Q: The target is the UPF0147 protein LS215_1454 from Saccharolobus islandicus, with this sequence: MSMPYDNEAKIKQAVILLQKIVNDTSVPRNIRRAATDAIRNLQDLGLSPAVRAANAIGILEDISQDPNMPTHARISIWNVVSILETVKD

The starting design is a 91-residue minibinder: GYDPARRELEELADLKERAKGDPALQREFLRRIKAFRRVIFRALVAKLRERIEQGPGVNNPALEREIAELAEIDDAANPLQSEFNQRYGNQ

Backbone model:
């Protein structure tokens, strides 16, 4: 179950969680924009799942440094990144 | 477990206060708080990944305690940086 299907399920789960951030108007616009950029990277089918995950992780780790990020968004981002780190080619 | 991280948090709070009126110490504080928060972020993600790899329904109170402690450290570190940014406009 760690084959390509499992990887795409993990990415889909990450996108669902990130979309909740994108749609949450209590989250500052720059953070919602970073979540959107992460989703775009996760859905770039020209790249392998692990590369897509690594690119999204970079965006999310950088925005996690923003002290204006609400606690619930920080928790969501921790969980998204932890899922994405299990994506292997 | 996280005594060194709590000690660093105390040193950062002290550095923030000493940096008033000192641009070199202000730059040092920003560098150190960002590095510290990245370390805490990585530690949290690692523990959450460990919880995922254990599978659903596993009762691991020690792991849950570590996650809670790291989250508490993150919650304590965030206002040090936000107060610094509010004062000096580094947002």
């Amino acid at each position: 179950m760690s084959m390509p299907y499992d990887n795409e399920a993990k990415i889909k789960q990450a996108v669902i969680l990130l979309q909740k951030i994108v749609n949450d108007t209590s989250v500052p616009r720059n953070i919602r924009r970073a979540a959107t950029d992460a989703i775009r990277n996760l859905q770039d089918l020209g790249l392998s799942p692990a590369v897509r995950a690594a690119n999204a992780i970079g965006i999310l780790e950088d925005i996690s440094q923003d002290p204006n990020m609400p606690t619930h968004a920080r928790i969501s981002i921790w969980n998204v990144v932890s899922i994405l780190e299990t994506v292997k080619d | 477990g996280y005594d060194p991280a709590r000690r660093e948090l105390e040193e950062l709070a002290d550095l923030k206060e000493r940096a008033k009126g000192d641009p070199a110490l202000q730059r040092e504080f920003l560098r150190r708080i960002k590095a510290f928060r990245r370390v805490i972020f990585r530690a949290l993600v690692a523990k959450l990944r460990e919880r995922i790899e254990q599978g659903p329904g596993v009762n691991n109170p020690a792991l849950e305690r570590e996650i809670a402690e790291l989250a508490e450290i993150d919650d304590a570190a965030n206002p040090l940086q936000s107060e610094f940014n509010q004062r000096y406009g580094n947002q």

A: All structures and binding effects discussed here are computed, not measured.

Q: Calling the best design so far the parent, does Q81E with N85I give the target a stronger partner than the parent?

A: No, an equivalent one is predicted, so the starting design stays. Binder Glu81 rests against target Pro67 as the glutamine does, and position 85 only grazes that loop residue with either side chain.

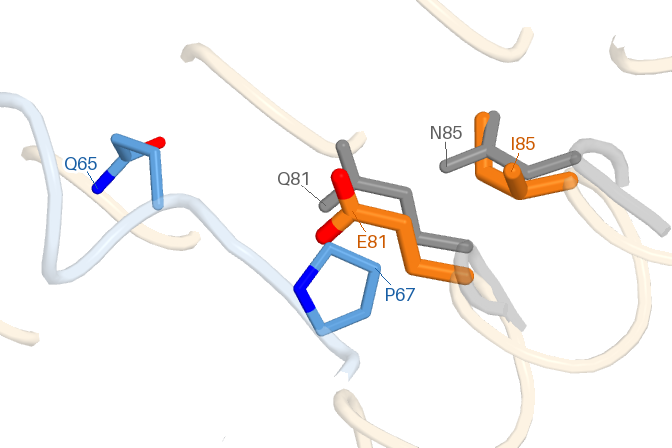
Q81E and N85I are shown near target Gln65 and Pro67, with old side chains gray, new ones orange and target residues blue. The close-ups each come from a single predicted structure, whose polar contacts are dashed; the description keeps to bonds found in a majority of the models.

Q: True or false: combining L48W, A71Y and S82V strengthens binding.

A: False; predicted binding gets far weaker. Binder Leu48 touches target Trp78, while Trp48 also reaches Ile75 and Ser82 and hydrogen-bonds to Asn79. Binder Tyr71 stays on target Trp78, but Val82 largely leaves target Pro67. Added contacts don't ensure a better candidate, and no single replacement can be blamed.

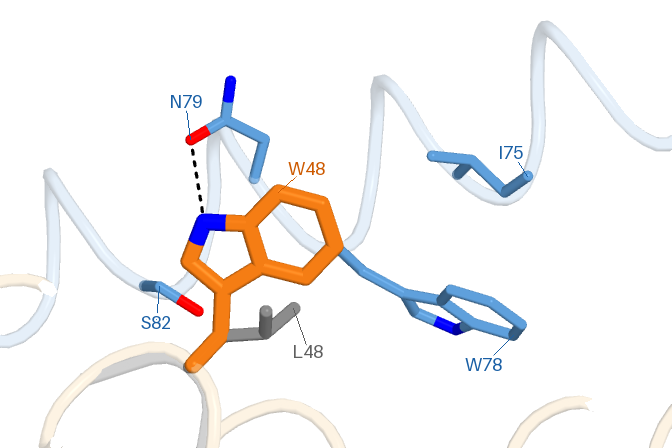
L48W is shown with target Ile75, Trp78, Asn79 and Ser82.

Q: Is R38Y with V45D a neutral change for binding?

A: No, it's predicted to be very detrimental, with no reliable bound arrangement. In the parent, Arg38 forms salt bridges with target Glu61 and Asp62, and Val45 sits against target Val81, Ser82 and Glu85. Burying an aspartate beside that glutamate is plausibly costly.

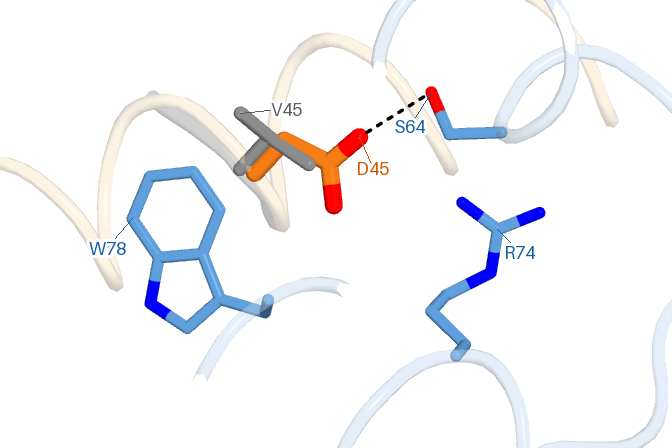
V45D is shown with target Ser64, Arg74 and Trp78, the old binder laid onto the new pose.

Q: Would a candidate with I52R and N78F be expected to bind less well than the parent?

A: Yes, much weaker binding is predicted. Binder Ile52 lies against target Ser82 and Ile83; Arg52 keeps the isoleucine contact and hydrogen-bonds to the serine. Binder Phe78 spreads over target Pro67, Met69 and Arg74, but cannot make the asparagine's hydrogen bond to the Pro67 backbone, which may contribute to the loss.

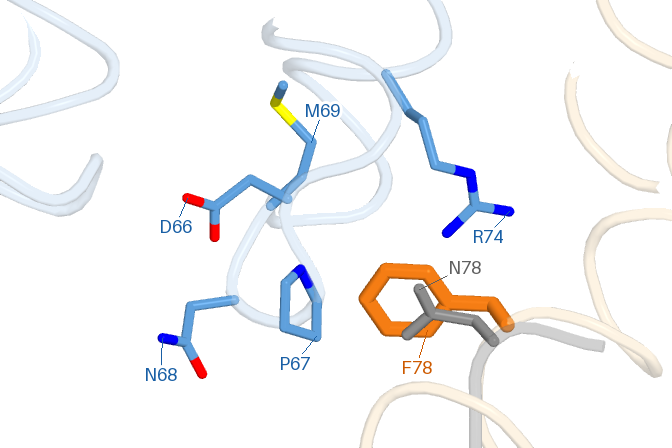
N78F is shown with target Pro67, Met69 and Arg74.

Q: If the binder carried V45R, R49W and S82Y, would it lose grip?

A: Yes, its predicted grip loosens greatly, and its placement becomes uncertain. The replacements remove binder Arg49's salt bridge to target Glu85 and put a long, charged side chain where the compact Val45 sits. Either could hurt.

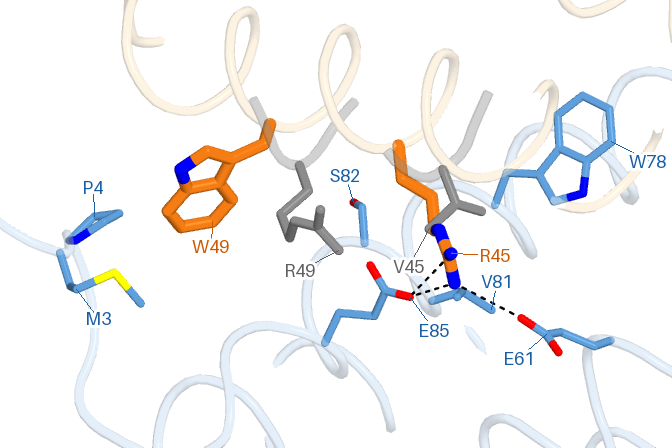
V45R and R49W are shown with target Trp78, Val81, Ser82 and Glu85.

Q: What's the effect of K34T, L44F and I52A on binding?

A: Negative, and heavily so in the prediction, which settles on no dependable complex. The parent's Lys34 only skims target Gln65, whereas its Leu44 meets target Trp78 and its Ile52 covers target Ser82 and Ile83. Disturbing those two nonpolar side chains seems the likelier cause.

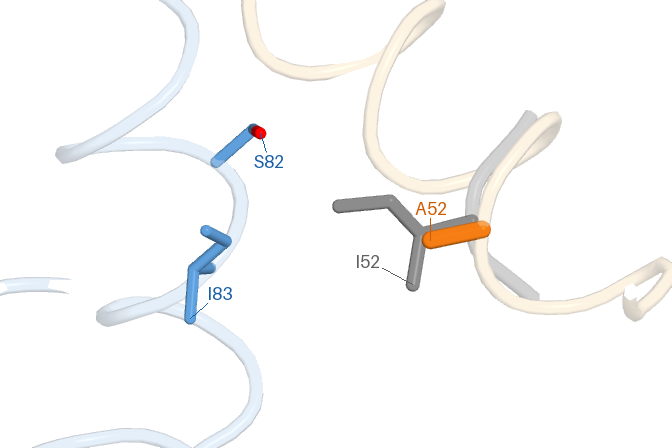
I52A is shown with target Ser82 and Ile83.

Q: Does V45L with N78Y give the target a stronger partner?

A: No, a far weaker one is predicted, with no trustworthy binding geometry. Leucine keeps binder position 45 nonpolar but may fit poorly against target Val81, Ser82 and Glu85. Tyrosine removes the binder amide that bonds to target Pro67's backbone. The two effects can't be separated.

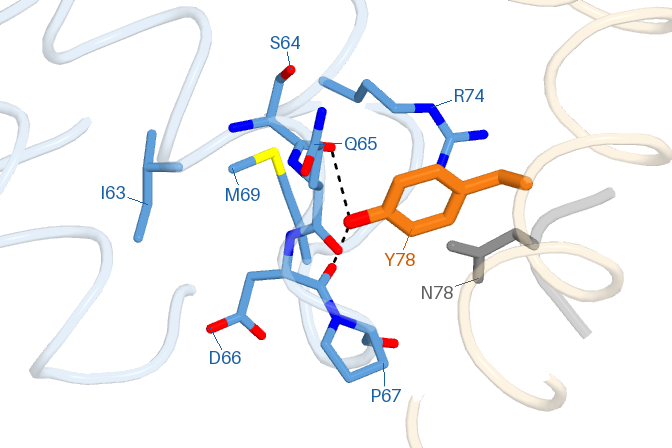
N78Y is shown with target Gln65, Asp66, Pro67, Met69 and Arg74.

Q: True or false: R37N, R38Y and I52Y together strengthen binding.

A: False; predicted binding is essentially unchanged, and the parent stays. The binder gives up Arg37's hydrogen bond to target Gln65 and its salt bridges to target Glu61 and Asp62. Meanwhile its Tyr52 contacts target Lys10, Ile83 and Thr86 and hydrogen-bonds to Gln13, so gains may offset losses.

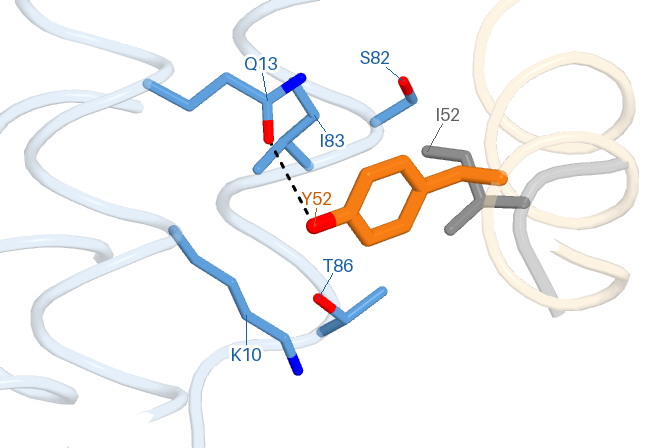
I52Y is shown with target Lys10, Gln13, Ser82, Ile83 and Thr86.

Q: Is R37K with S82Y neutral as far as binding goes?

A: Yes, it's computed to be neutral, and neither is kept. Binder Lys37 preserves the arginine's hydrogen bond to the backbone of target Gln65. Binder Tyr82 only brushes target Pro67 and Asn68, where the serine sits against Pro67.

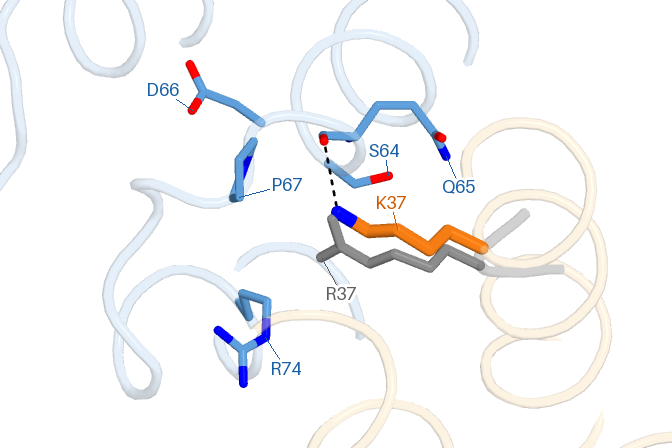
R37K is shown with target Ser64, Gln65 and Arg74.

Q: Would one expect R38Q, R49H and N85Y together to weaken binding?

A: Yes, far weaker binding is expected. Binder Gln38 hydrogen-bonds to target Glu61 and Gln65 but lacks the arginine's salt bridges, and His49 keeps target Thr86 while losing Glu85. Binder Tyr85 gains target Pro67 as binder positions 81 and 82 lose it. Removing positive charges opposite an acidic surface is a plausible cause.

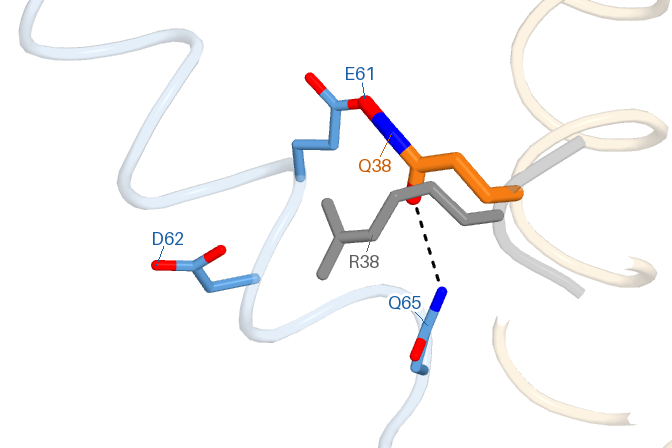
R38Q is shown with target Glu61, Asp62 and Gln65.

Q: Would a candidate with R38Q and I52A lose grip?

A: Yes, its modelled grip loosens sharply. Here binder Gln38 hardly reaches target Glu61 and Gln65, and Ala52 has no lasting contact in place of the isoleucine's. Binder Arg42 also loses its salt bridge to target Glu61, so both charge pairing and packing suffer.

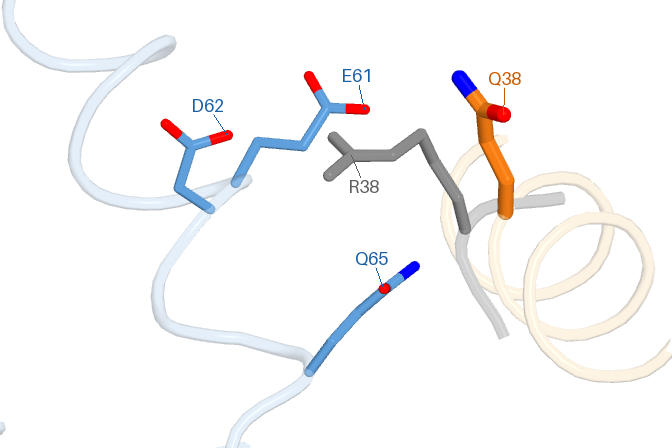
R38Q appears beside target Glu61, Asp62 and Gln65.

Q: What do V45I and D74E do to binding?

A: Negative, by prediction. Binder Ile45 trades the valine's contact with target Ser82 for one with Trp78. Binder Glu74 still touches target Arg74 and Trp78, but without the aspartate's salt bridge. Both replacements conserve chemistry, which suggests that size matters at one position or both.

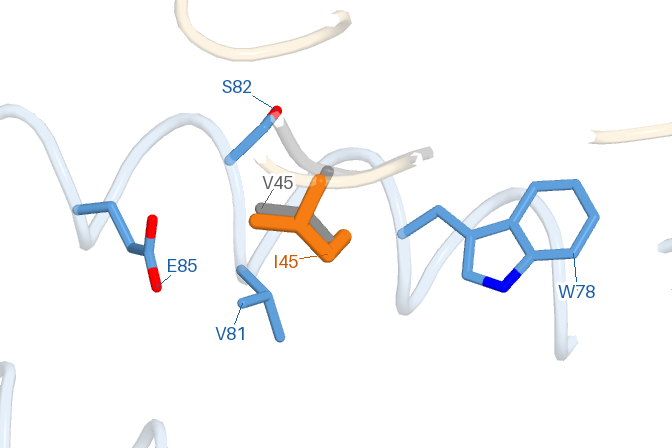
V45I is shown with target Trp78, Val81, Ser82 and Glu85.

Q: Does S82Y with N85I give the target a stronger partner?

A: Yes, a stronger partner is predicted, and it becomes the parent. Binder Tyr82 maintains the serine's contact with target Pro67, and Ile85 now settles against that proline, which the asparagine only grazes. Aromatic and aliphatic side chains suit its nonpolar ring. Each replacement appears earlier in a neutral candidate, so they may work best together.

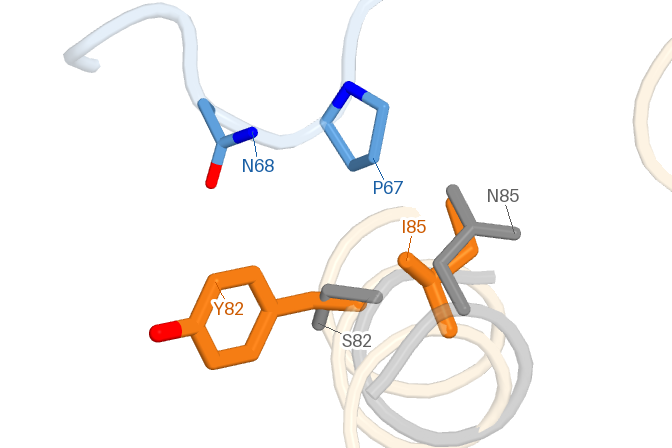
S82Y and N85I are shown with target Pro67 and Asn68.

Q: True or false: adding P4A, N78H and Q81E strengthens binding.

A: True, predicted binding improves, and all three carry forward. Binder His78 hydrogen-bonds to target Arg74 and the Pro67 backbone, as this parent's asparagine does, and also leans on Arg74. Binder Glu81 stays on target Pro67 but loses a bond to the Gln65 backbone, while binder Arg37 gains one. Binder position 4 makes no lasting contact. These small shifts don't reveal which replacement helps.

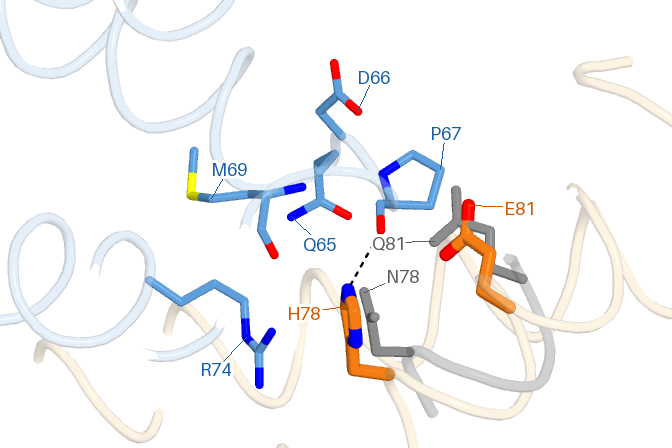
N78H and Q81E are shown with target Gln65, Pro67 and Arg74.

Q: Is R27A with H78F a neutral change?

A: No, it's predicted to be detrimental. Binder position 27 has no stable contact either way. Binder Phe78 still lies against target Pro67 and Arg74 but loses the histidine's hydrogen bonds, and binder Ile85 slips off Pro67. As with the earlier phenylalanine, this suggests that position 78 benefits from a hydrogen-bond donor.

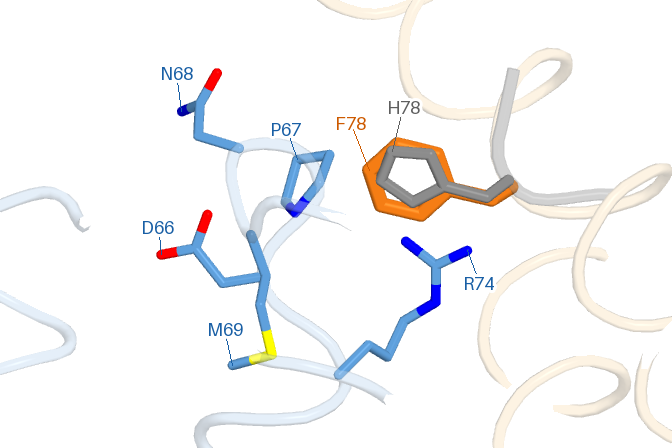
H78F is shown with target Pro67, Met69 and Arg74.

Q: Is weaker binding predicted for R38Q, D74E and E81S together?

A: Yes, the computed binding is much weaker. Binder positions 38 and 74 lose their salt bridges to target Glu61 and Arg74, respectively, and Ser81 lets go of target Pro67. Binder His78 loses its hydrogen bonds too. A new bridge from binder Asp75 to target Arg74 apparently can't compensate.

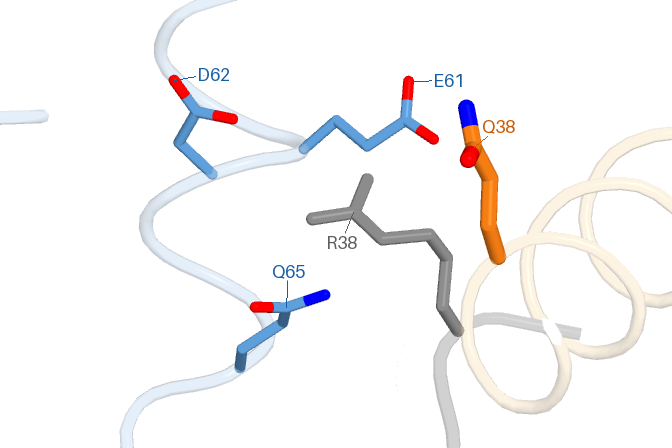
R38Q is drawn alongside target Glu61, Asp62 and Gln65.

Q: With F41I and I52S, would the binder lose grip?

A: Yes, its predicted grip loosens severely, leaving no convincing bound structure. The parent's Phe41 spans target Glu61, Ser64, Trp78 and Val81, and its Ile52 meets target Ser82, Ile83 and Thr86. Shrinking both probably removes too much nonpolar surface.

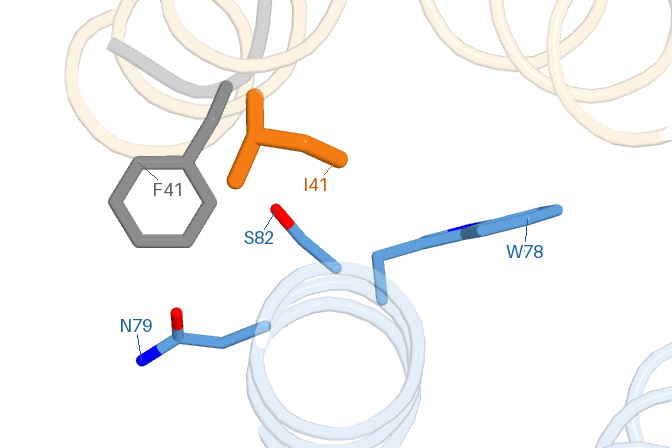
F41I is shown with target Trp78, Asn79 and Ser82, the old binder laid onto the new pose.

Q: What's the effect of H78N and P79S?

A: Positive, though the predicted gain is slight; this candidate becomes the parent. The restored binder Asn78 keeps the bond to target Pro67's backbone and touches Arg74 without hydrogen-bonding to it. Binder position 79 has no steady partner before or after, while Lys34 gains a bond to target Gln65's backbone. The contacts don't clearly explain the gain.

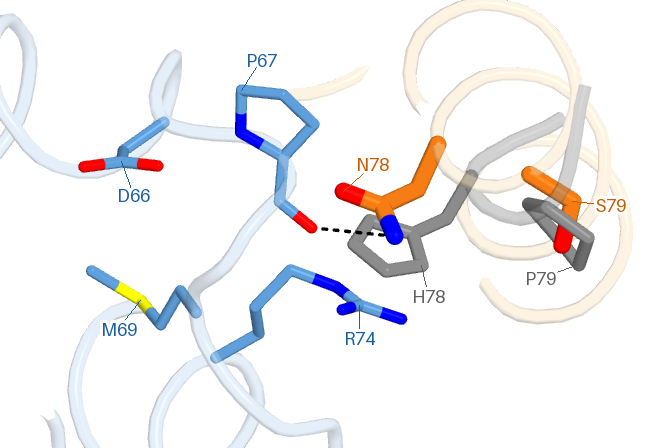
H78N and P79S are shown with target Asp66, Pro67, Met69 and Arg74.

Q: Do R38N, F41H and V45W give the target a stronger partner?

A: No, a far weaker one is predicted, and it can't be placed with confidence. The binder loses Arg38's charge opposite target Glu61 and Asp62, swaps Phe41 for a more polar ring, and gains bulk where Val45 meets the target helix. Any of these could contribute.

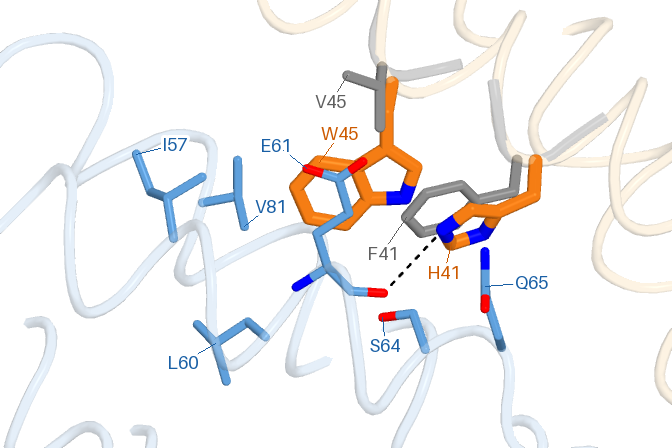
F41H and V45W are shown with target Glu61, Ser64, Gln65 and Val81, the old binder laid onto the new pose.

Q: Which design is best overall?

A: The one carrying P4A, P79S, Q81E, S82Y and N85I, with position 78 back to asparagine. It is predicted to bind far better than the start, through a confidently modelled interface: GYDAARRELEELADLKERAKGDPALQREFLRRIKAFRRVIFRALVAKLRERIEQGPGVNNPALEREIAELAEIDDAANSLEYEFIQRYGNQ

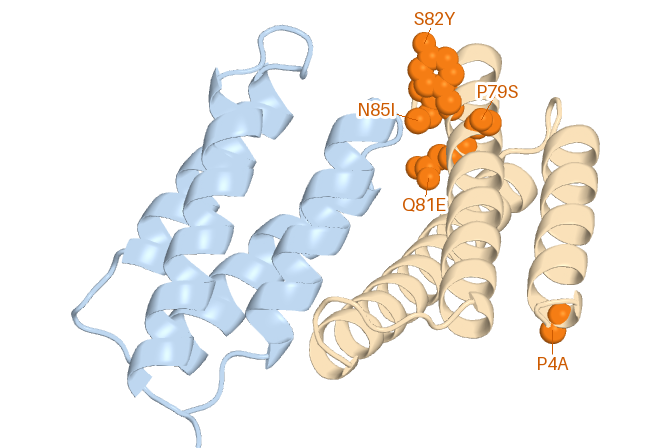
The final complex shows the target in pale blue and the binder in pale orange, with side chains that differ from the start as orange spheres.

Q: What does this target want from a binder?

A: The predictions favor a nonpolar stripe on the binder's second helix, made of Phe41, Leu44, Val45, Leu48 and Ile52, against target Trp78, Val81, Ser82 and Ile83. Beside it, binder Arg38 and Arg42 supply positive charge for the target's Glu61 and Asp62 patch, while Lys34 and Arg37 donate hydrogen bonds to the target backbone around Gln65.

On the binder's third helix, they favor Asp74 and Asp75 opposite target Arg74, and a donor such as asparagine or histidine at position 78 for target Pro67's backbone. Binder Glu81, Tyr82 and Ile85 surround that proline.

They disfavor candidates that replace binder Val45, Phe41 or Arg49, shrink Ile52, lengthen Asp74, or put phenylalanine or tyrosine at 78. Losing Arg38 is tolerated only in the candidate that also has Asn37 and Tyr52. Because the replacements all come in groups, each single-position preference remains an inference.